Researcher: The target is a MoaD/ThiS family protein from the TACK group: MAIFISSISTRIDPDLRVKVRFVGFLARKIGSELVIEVKDGTTFSEAVFEISRKYGFGPIDLERGSHPDYLIVPLNGRSQHPNVKLKEGDEISFLPPVAGG

The starting nanobody is: EVQLQASGGGLVQAGGSLRLSCAASRSLADMWEAGWYRQAPGKQRELVASIFRSGIKIYPDSVKGRFAISRDNAENTVYLQMNSLKPEDTAVYYCNTRLSPYTEFWGQGTQVTVSS

Backbone model:
């Protein structure tokens, strides 16, 4: 018999897994990779804001075009609009200006 | 002013599971973030899992697919479900909560020991 009835949640959609990569100074401080789980409908900018704020190199607000000149934040290796919805298996990278990328 | 009580640690064989609980003295719904960290002897404290108010969760690669963080705002409790435990998961586990990046509160640790 299934016993997980008490785990029935008001969550409408399953969490999506997104990989986050850091290079250079950020990798030494945080680690080179993290996995985040987000709800369906979470935008690229929302994830970037929370991650950057948590680790003290932000907040980066992609919707307002406000991020430090020393970081580039591609989604799946490309510049993307901030309101793009994240998908299972997406990858966000935080690339500092230090060569060695 | 936030008091956190971590519990649920213990001794478990490799491959086993444990569920840690962290009870908060005031509403977790007001907290920006809650999380679990661990510290093994001779090592720095490291993130194990965190959950933002937004519902976004963060895991380091070392625990992905094995650990799950959740929160129950009605009971003011944060949980860490740990599955497929390995000896290298042996550590003291601490929970914390944050009002902001600069305002955080820590609980007492609970020991997790995974025997091979």
């Amino acid at each position: 018999m299934a016993i997980f009835i008490s785990s029935i949640s008001t969550r409408i959609d399953p969490d999506l897994r997104v990989k986050v990569r850091f290079v250079g100074f950020l990798a030494r401080k945080i680690g080179s990779e993290l996995v985040i789980e987000v709800k369906d409908g979470t935008t690229f900018s929302e994830a970037v804001f929370e991650i950057s704020r948590k680790y003290g190199f932000g907040p980066i607000d992609l919707e307002r075009g406000s991020h430090p000149d020393y970081l580039i934040v591609p989604l799946n290796g490309r510049s993307q609009h901030p309101n793009v919805k994240l998908k299972e298996g997406d990858e966000i990278s935080f690339l500092p200006p230090v060569a060695g990328g | 002013e936030v008091q956190l009580q971590a519990s649920g640690g213990g001794l478990v064989q490799a491959g086993g599971s444990l569920r840690l609980s962290c009870a908060a003295s005031r509403s977790l719904a007001d907290m920006w973030e809650a999380g679990w960290y661990r510290q093994a002897p001779g090592k720095q404290r490291e993130l194990v899992a965190s959950i933002f108010r937004s519902g976004i969760k963060i895991y380091p690669d070392s625990v992905k697919g094995r650990f799950a963080i959740s929160r129950d705002n009605a009971e003011n409790t944060v949980y860490l479900q740990m599955n497929s435990l390995k000896p290298e998961d042996t550590a003291v586990y601490y929970c914390n909560t944050r009002l902001s990046p600069y305002t955080e509160f820590w609980g007492q640790g609970t020991q997790v020991t995974v025997s091979s």

With each chain numbered sequentially, how does it sit?

Modeller: Structures and binding outcomes here are all computed, and none is measured. The binder's CDR2 runs along a target strand, its Lys57 and Tyr59 making backbone hydrogen bonds with target Glu37 and Val35. Binder Ile56 and Ile58 lie between that strand and a helix. On the helix, target Glu50 takes hydrogen bonds from binder Trp32 and Ser54, target Lys54 forms a salt bridge with binder Glu33, and binder Phe52 rests against both helix residues.

Researcher: Should aspartate in place of the binder's Glu33 be avoided?

Modeller: Yes, predicted binding drops. The shorter CDR1 side chain keeps the salt bridge with target Lys54 but stops packing against it, and binder Trp32 loses its hydrogen bond to target Glu50. Although other binder residues gain contacts with the lysine, reach seems to matter alongside charge.

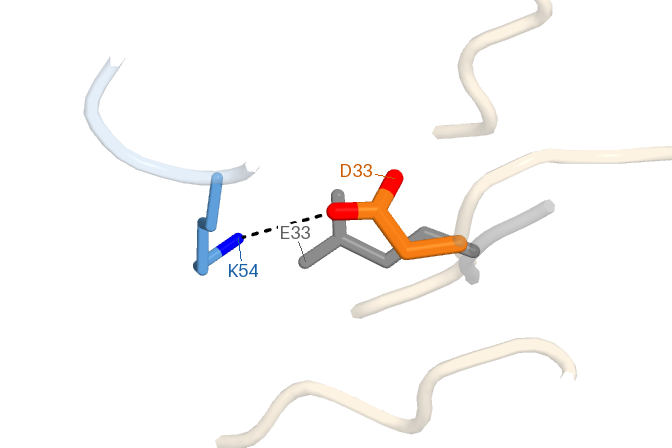
Aspartate (orange) in place of binder Glu33 (gray), with target Lys54 (blue). These views use one predicted model apiece and draw its polar contacts as dashes; only those that persist from model to model count as bonds in the text.

Researcher: Do tyrosine in place of Ser50, glutamine in place of Phe52 and tyrosine in place of Ile58, all in CDR2, weaken binding?

Modeller: Yes, sharply, in the prediction. The candidate has no reliable placement, so its contacts are unknown. All three original residues lie near target Lys54, where added bulk and polarity may fit poorly, but no single swap can be blamed.

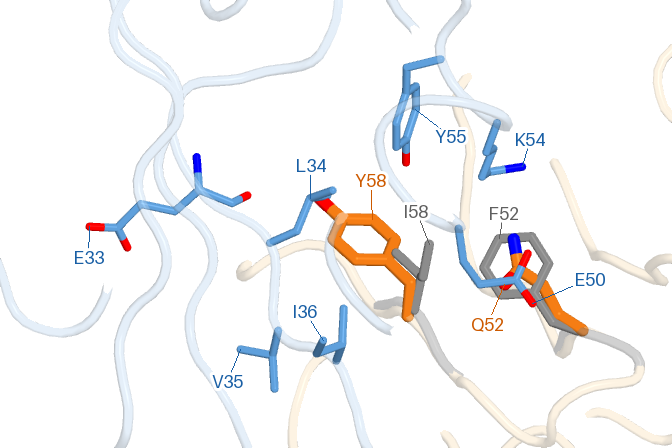
Binder Tyr58 and Gln52 overlaid on the incumbent's pose, with target Leu34, Ile36, Glu50 and Lys54.

Researcher: Is the binder improved by arginine in place of Phe52?

Modeller: It appears not; predicted binding is far worse, with no convincing docked arrangement. The ring lay against target Glu50 and Lys54. Arginine might suit the glutamate, but would also bring positive charge beside the lysine.

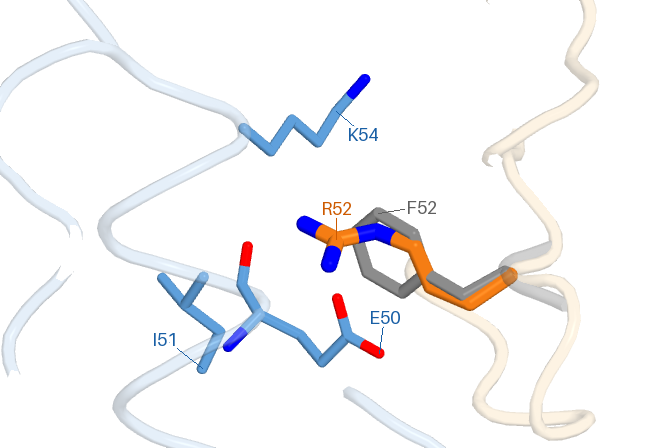
Arginine in place of binder Phe52, overlaid on the incumbent's pose, with target Glu50, Ile51 and Lys54.

Researcher: Should leucine in place of binder Ser50 be avoided?

Modeller: Yes, modelled binding falls. Serine only grazes target Lys54, whereas leucine presses against it and binder Trp32 and Glu33 lose their packing there. Trp32 also loses its hydrogen bond. Leucine may crowd its neighbours, a cost apparently not repaid by Glu33's new salt bridge to target Arg53.

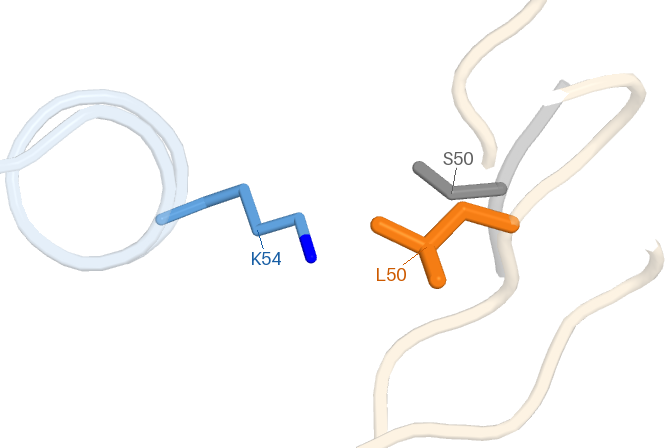
Leucine in place of binder Ser50, with target Lys54.

Researcher: Does phenylalanine in place of Met31, in CDR1, weaken binding?

Modeller: No, it strengthens predicted binding, and this candidate becomes the incumbent. Neither side chain touches the target consistently. Elsewhere, binder Ser50 gains a hydrogen bond to target Lys54, while binder Ile58 and Pro101 lose packing on the helix. The contacts do not clearly explain the gain.

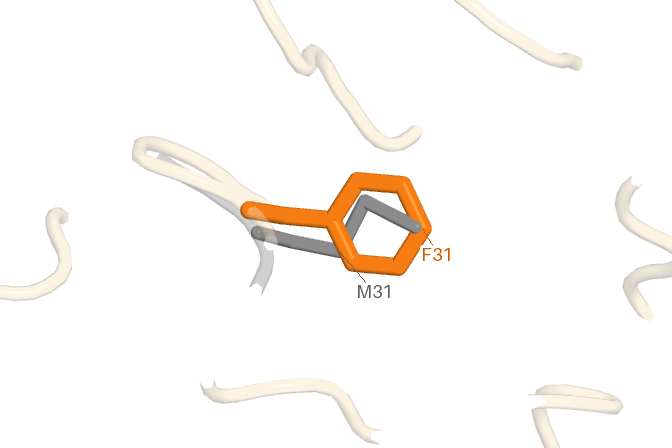
Phenylalanine in place of binder Met31, with no target residue near enough to draw.

Researcher: Is that binder improved by valine in place of Ser50, glutamate in place of Ser54 and phenylalanine in place of Tyr59?

Modeller: It appears not; computed binding worsens greatly. Valine cannot make serine's hydrogen bond to target Lys54, and the new glutamate trades a hydrogen bond to target Glu50 for a like charge beside it. Phe59 keeps the strand contacts, so the serine swaps are the likelier causes.

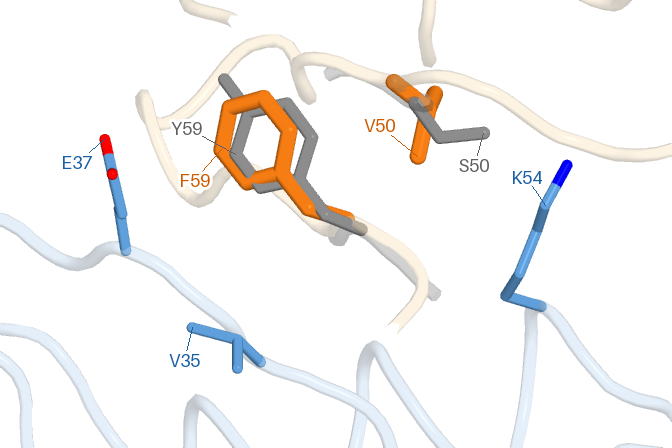
Phenylalanine at binder position 59 and valine at 50, with target Val35, Glu37 and Lys54.

Researcher: Should serine in place of binder Phe52 be avoided?

Modeller: Yes, binding is expected to drop. The ring's packing on target Glu50 and Lys54 gives way to glancing contact with Glu50 and Arg53, and binder Ser50 loses its hydrogen bond. Serine probably offers too little nonpolar surface.

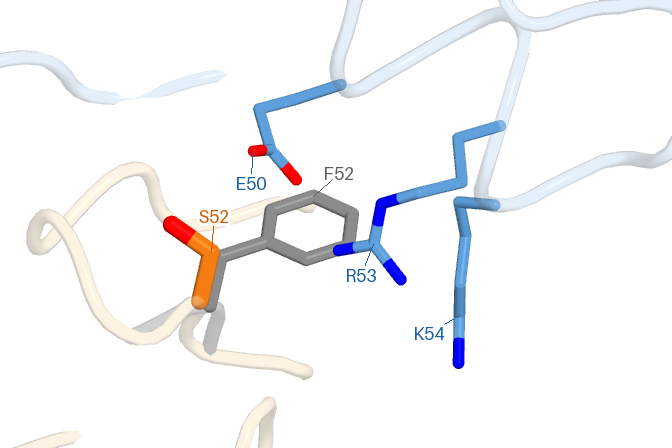
Serine in place of binder Phe52, with target Glu50, Arg53 and Lys54.

Researcher: Does histidine in place of binder Ser54 weaken binding?

Modeller: Yes, the predicted loss is large, and the binder's position becomes uncertain. Serine's small hydroxyl donates a hydrogen bond to target Glu50, and a ring may be unable to do so in the same space.

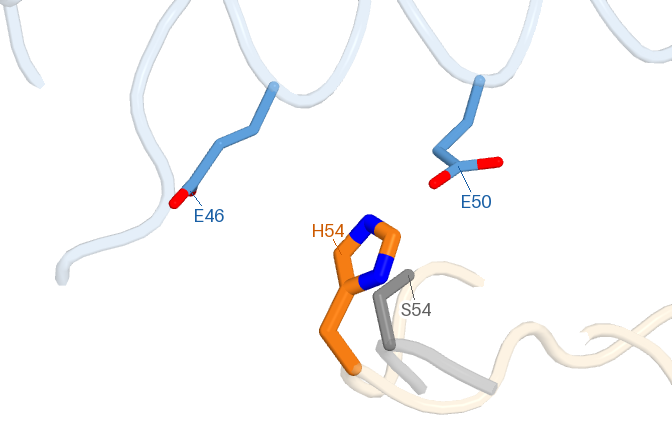
Histidine in place of binder Ser54, with target Glu46 and Glu50.

Researcher: Is the binder improved by glutamine in place of Glu33, tyrosine in place of Ser50 and histidine in place of Phe52?

Modeller: It appears not; modelled binding is much worse, and no dependable complex emerges. The original residues give target Lys54 a salt bridge, a hydrogen bond and packing. Changing them together plausibly dismantles that arrangement.

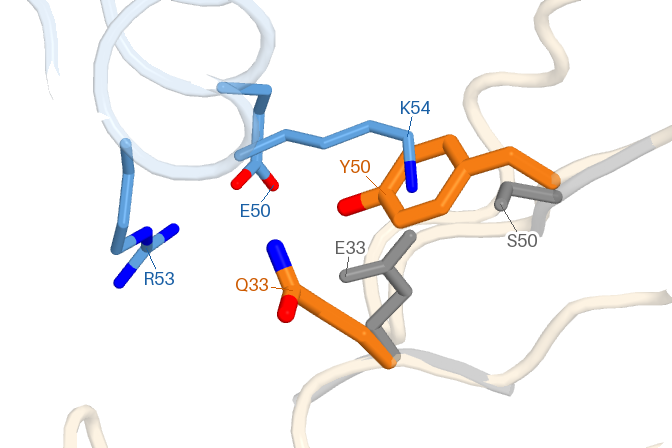
Binder Tyr50 and Gln33 overlaid on the incumbent's pose, with target Glu50, Arg53 and Lys54.

Researcher: Should tyrosine in place of binder Glu33, with glutamates in place of Ser50 and Tyr59, be avoided?

Modeller: Yes, predicted binding drops steeply, leaving no trustworthy contacts to read. The existing salt bridge to target Lys54 is removed, and an acid at 59 might repel target Glu37, though the effects cannot be separated.

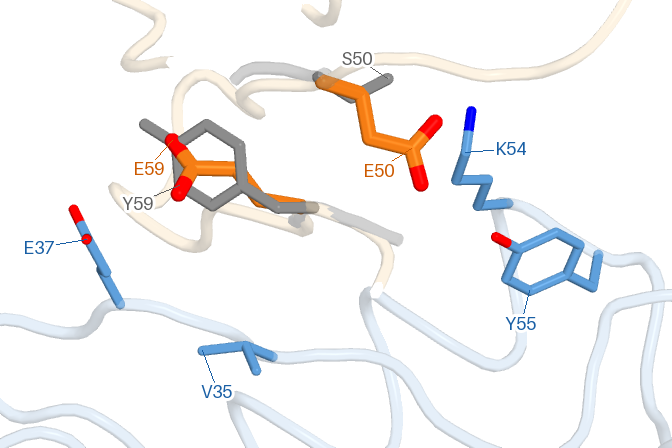
Binder Glu59 and Glu50 overlaid on the incumbent's pose, with target Val35, Glu37, Lys54 and Tyr55.

Researcher: Do aspartate in place of binder Phe52 and lysine in place of Tyr59 weaken binding?

Modeller: Yes, severely, by the prediction, which cannot place this candidate with confidence. Aspartate would put negative charge by target Glu50, and lysine removes the ring lying on target Glu37. Either could contribute.

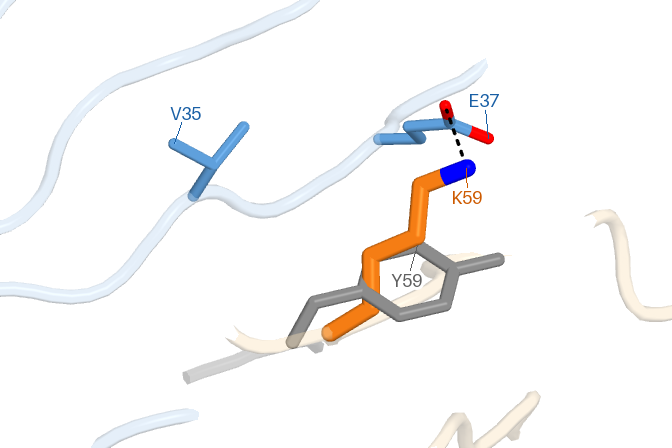
Lysine in place of binder Tyr59, with target Val35 and Glu37.

Researcher: Is the binder improved by leucine in place of Phe52 and phenylalanine in place of Tyr59?

Modeller: It appears so; predicted binding rises, and both swaps join Phe31 in the incumbent. Leucine still rests on target Glu50 but leaves Lys54, which binder Ile58 touches again. Phe59 preserves the strand contacts. Binder Tyr37, Ser50 and Ser54 all lose hydrogen bonds, so the contacts leave the gain largely unexplained.

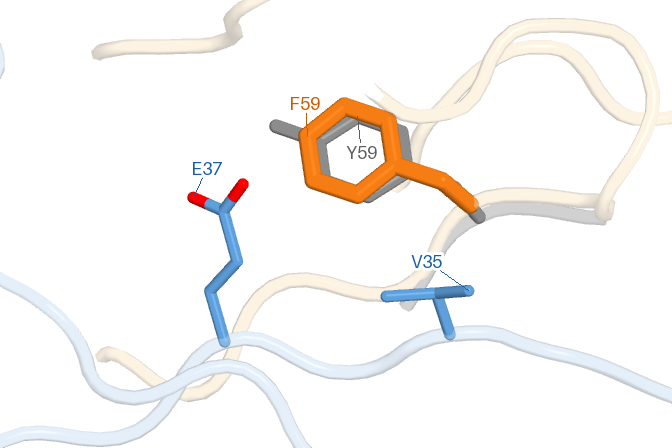
Phenylalanine in place of binder Tyr59, with target Val35 and Glu37.

Researcher: Should phenylalanine in place of binder Ile58, with tyrosine back in place of Phe59, be avoided?

Modeller: As a pair, yes; computed binding drops. Phe58 keeps isoleucine's contacts and adds target Ile51 and Tyr55, while Tyr59 holds the strand as before. The wider contact does not account for the decline, and neither swap is isolated.

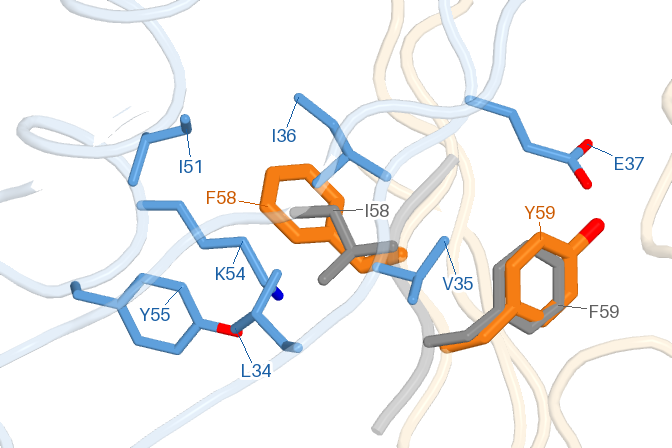
Phenylalanine at binder position 58 and tyrosine at 59, with target Val35, Ile36, Glu37, Ile51 and Tyr55.

Researcher: Does aspartate in place of binder Ile56, with tyrosine in place of Phe59, weaken binding?

Modeller: Yes, predicted binding is far weaker, with no settled placement. Ile56 lies against target Val38 and Glu50, so aspartate would meet a nonpolar side chain and a like charge. It is the likelier culprit, since other designs dock with Tyr59.

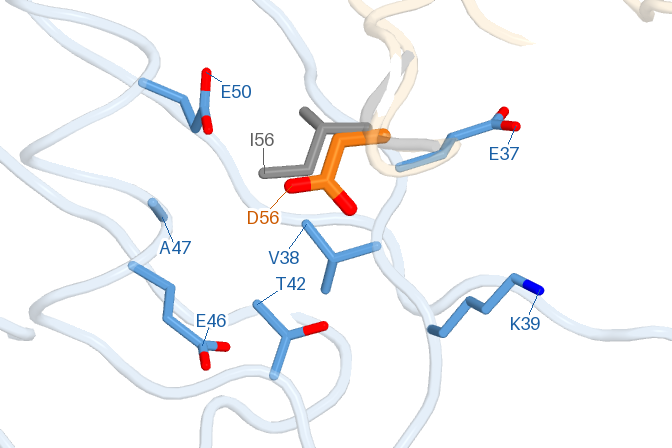
Aspartate in place of binder Ile56, overlaid on the incumbent's pose, with target Val38, Ala47 and Glu50.

Researcher: Is the binder improved by histidine in place of Ile56 and arginine in place of Lys57?

Modeller: It appears not; expected binding falls a long way, and the docking is unresolved. Arginine could in principle keep lysine's salt bridge to target Asp15 and its backbone bond. That casts suspicion on the polar ring at 56, without proving it responsible.

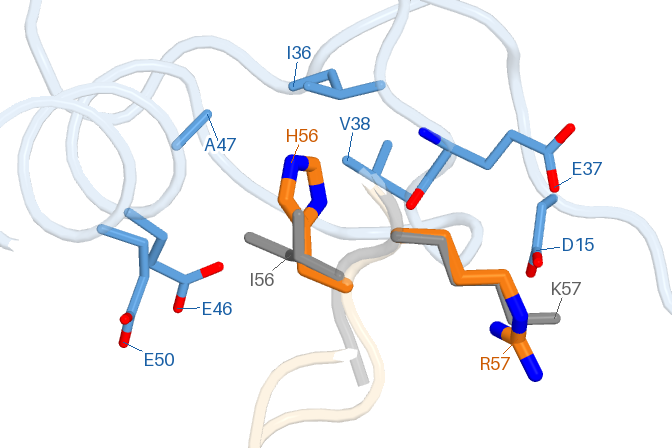
Binder His56 and Arg57 overlaid on the incumbent's pose, with target Asp15, Glu37, Val38 and Glu50.

Researcher: Should the binder avoid valine in place of Leu52, aspartate in place of Gly55 and phenylalanine in place of Ile58?

Modeller: No, together they boost predicted binding and make the new incumbent. Valine stays against target Glu50. Where glycine only brushed target Glu37, aspartate forms a salt bridge with target Lys39. Phe58 leaves target Leu34 but adds Glu50, Ile51 and Tyr55, and binder Ser50 and Ser54 regain their hydrogen bonds. The smaller valine may make room for the ring, but the credit belongs to the set.

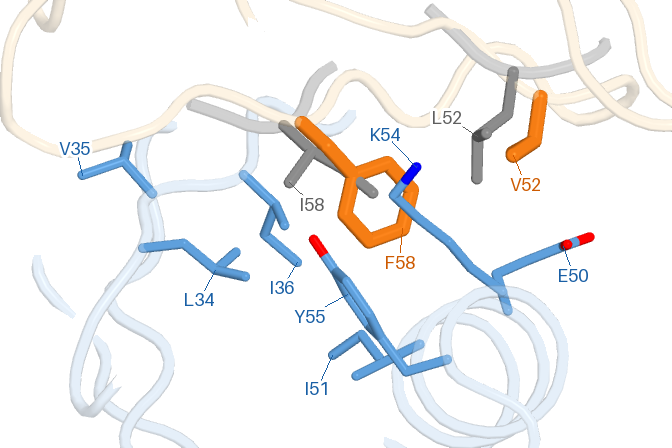
Phenylalanine at binder position 58 and valine at 52, with target Ile36, Glu50, Ile51, Lys54 and Tyr55.

Researcher: Do isoleucine in place of binder Val52 and tyrosine in place of Phe58 weaken binding?

Modeller: Yes, modelled binding is much weaker, and no credible fit is found. Tyrosine may push a hydroxyl among target Ile36, Ile51 and Tyr55, or isoleucine may crowd target Glu50. Neither swap is kept.

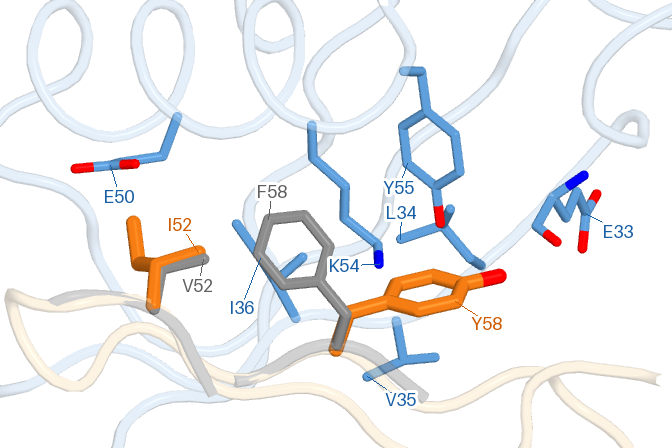
Binder Tyr58 and Ile52 overlaid on the incumbent's pose, with target Ile36, Glu50, Lys54 and Tyr55.

Researcher: Which design is best overall?

Modeller: The one carrying Phe31, Val52, Asp55, Phe58 and Phe59. Its interface is confidently modelled, and it is predicted to bind far better than the start: EVQLQASGGGLVQAGGSLRLSCAASRSLADFWEAGWYRQAPGKQRELVASIVRSDIKFFPDSVKGRFAISRDNAENTVYLQMNSLKPEDTAVYYCNTRLSPYTEFWGQGTQVTVSS

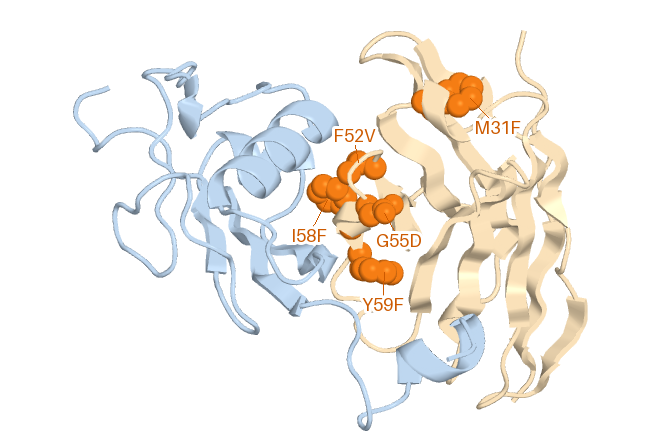
The final complex, target pale blue and binder pale orange, with side chains that differ from the start as orange spheres.

Researcher: What does this target want from a binder?

Modeller: The predictions favor a CDR2 whose backbone pairs with target Val35 and Glu37 through positions 59 and 57, with nonpolar side chains covering the strand and helix. In the binder, that means isoleucine at 56 and phenylalanine at 58 and 59, alongside valine at 52. Phe58 is favored only in combination, and Phe31 helps without steady contact.

Around that core, they favor matched polar partners: binder Glu33 and Ser50 for target Lys54, binder Ser54 for target Glu50, binder Asp55 for target Lys39, and binder Lys57 for target Asp15.

They disfavor shortening binder Glu33, enlarging either serine, or putting a polar or charged residue at 52. Polar residues at 56, tyrosine at 58 and charges at 59 also look worth avoiding, though that evidence comes only from combined swaps.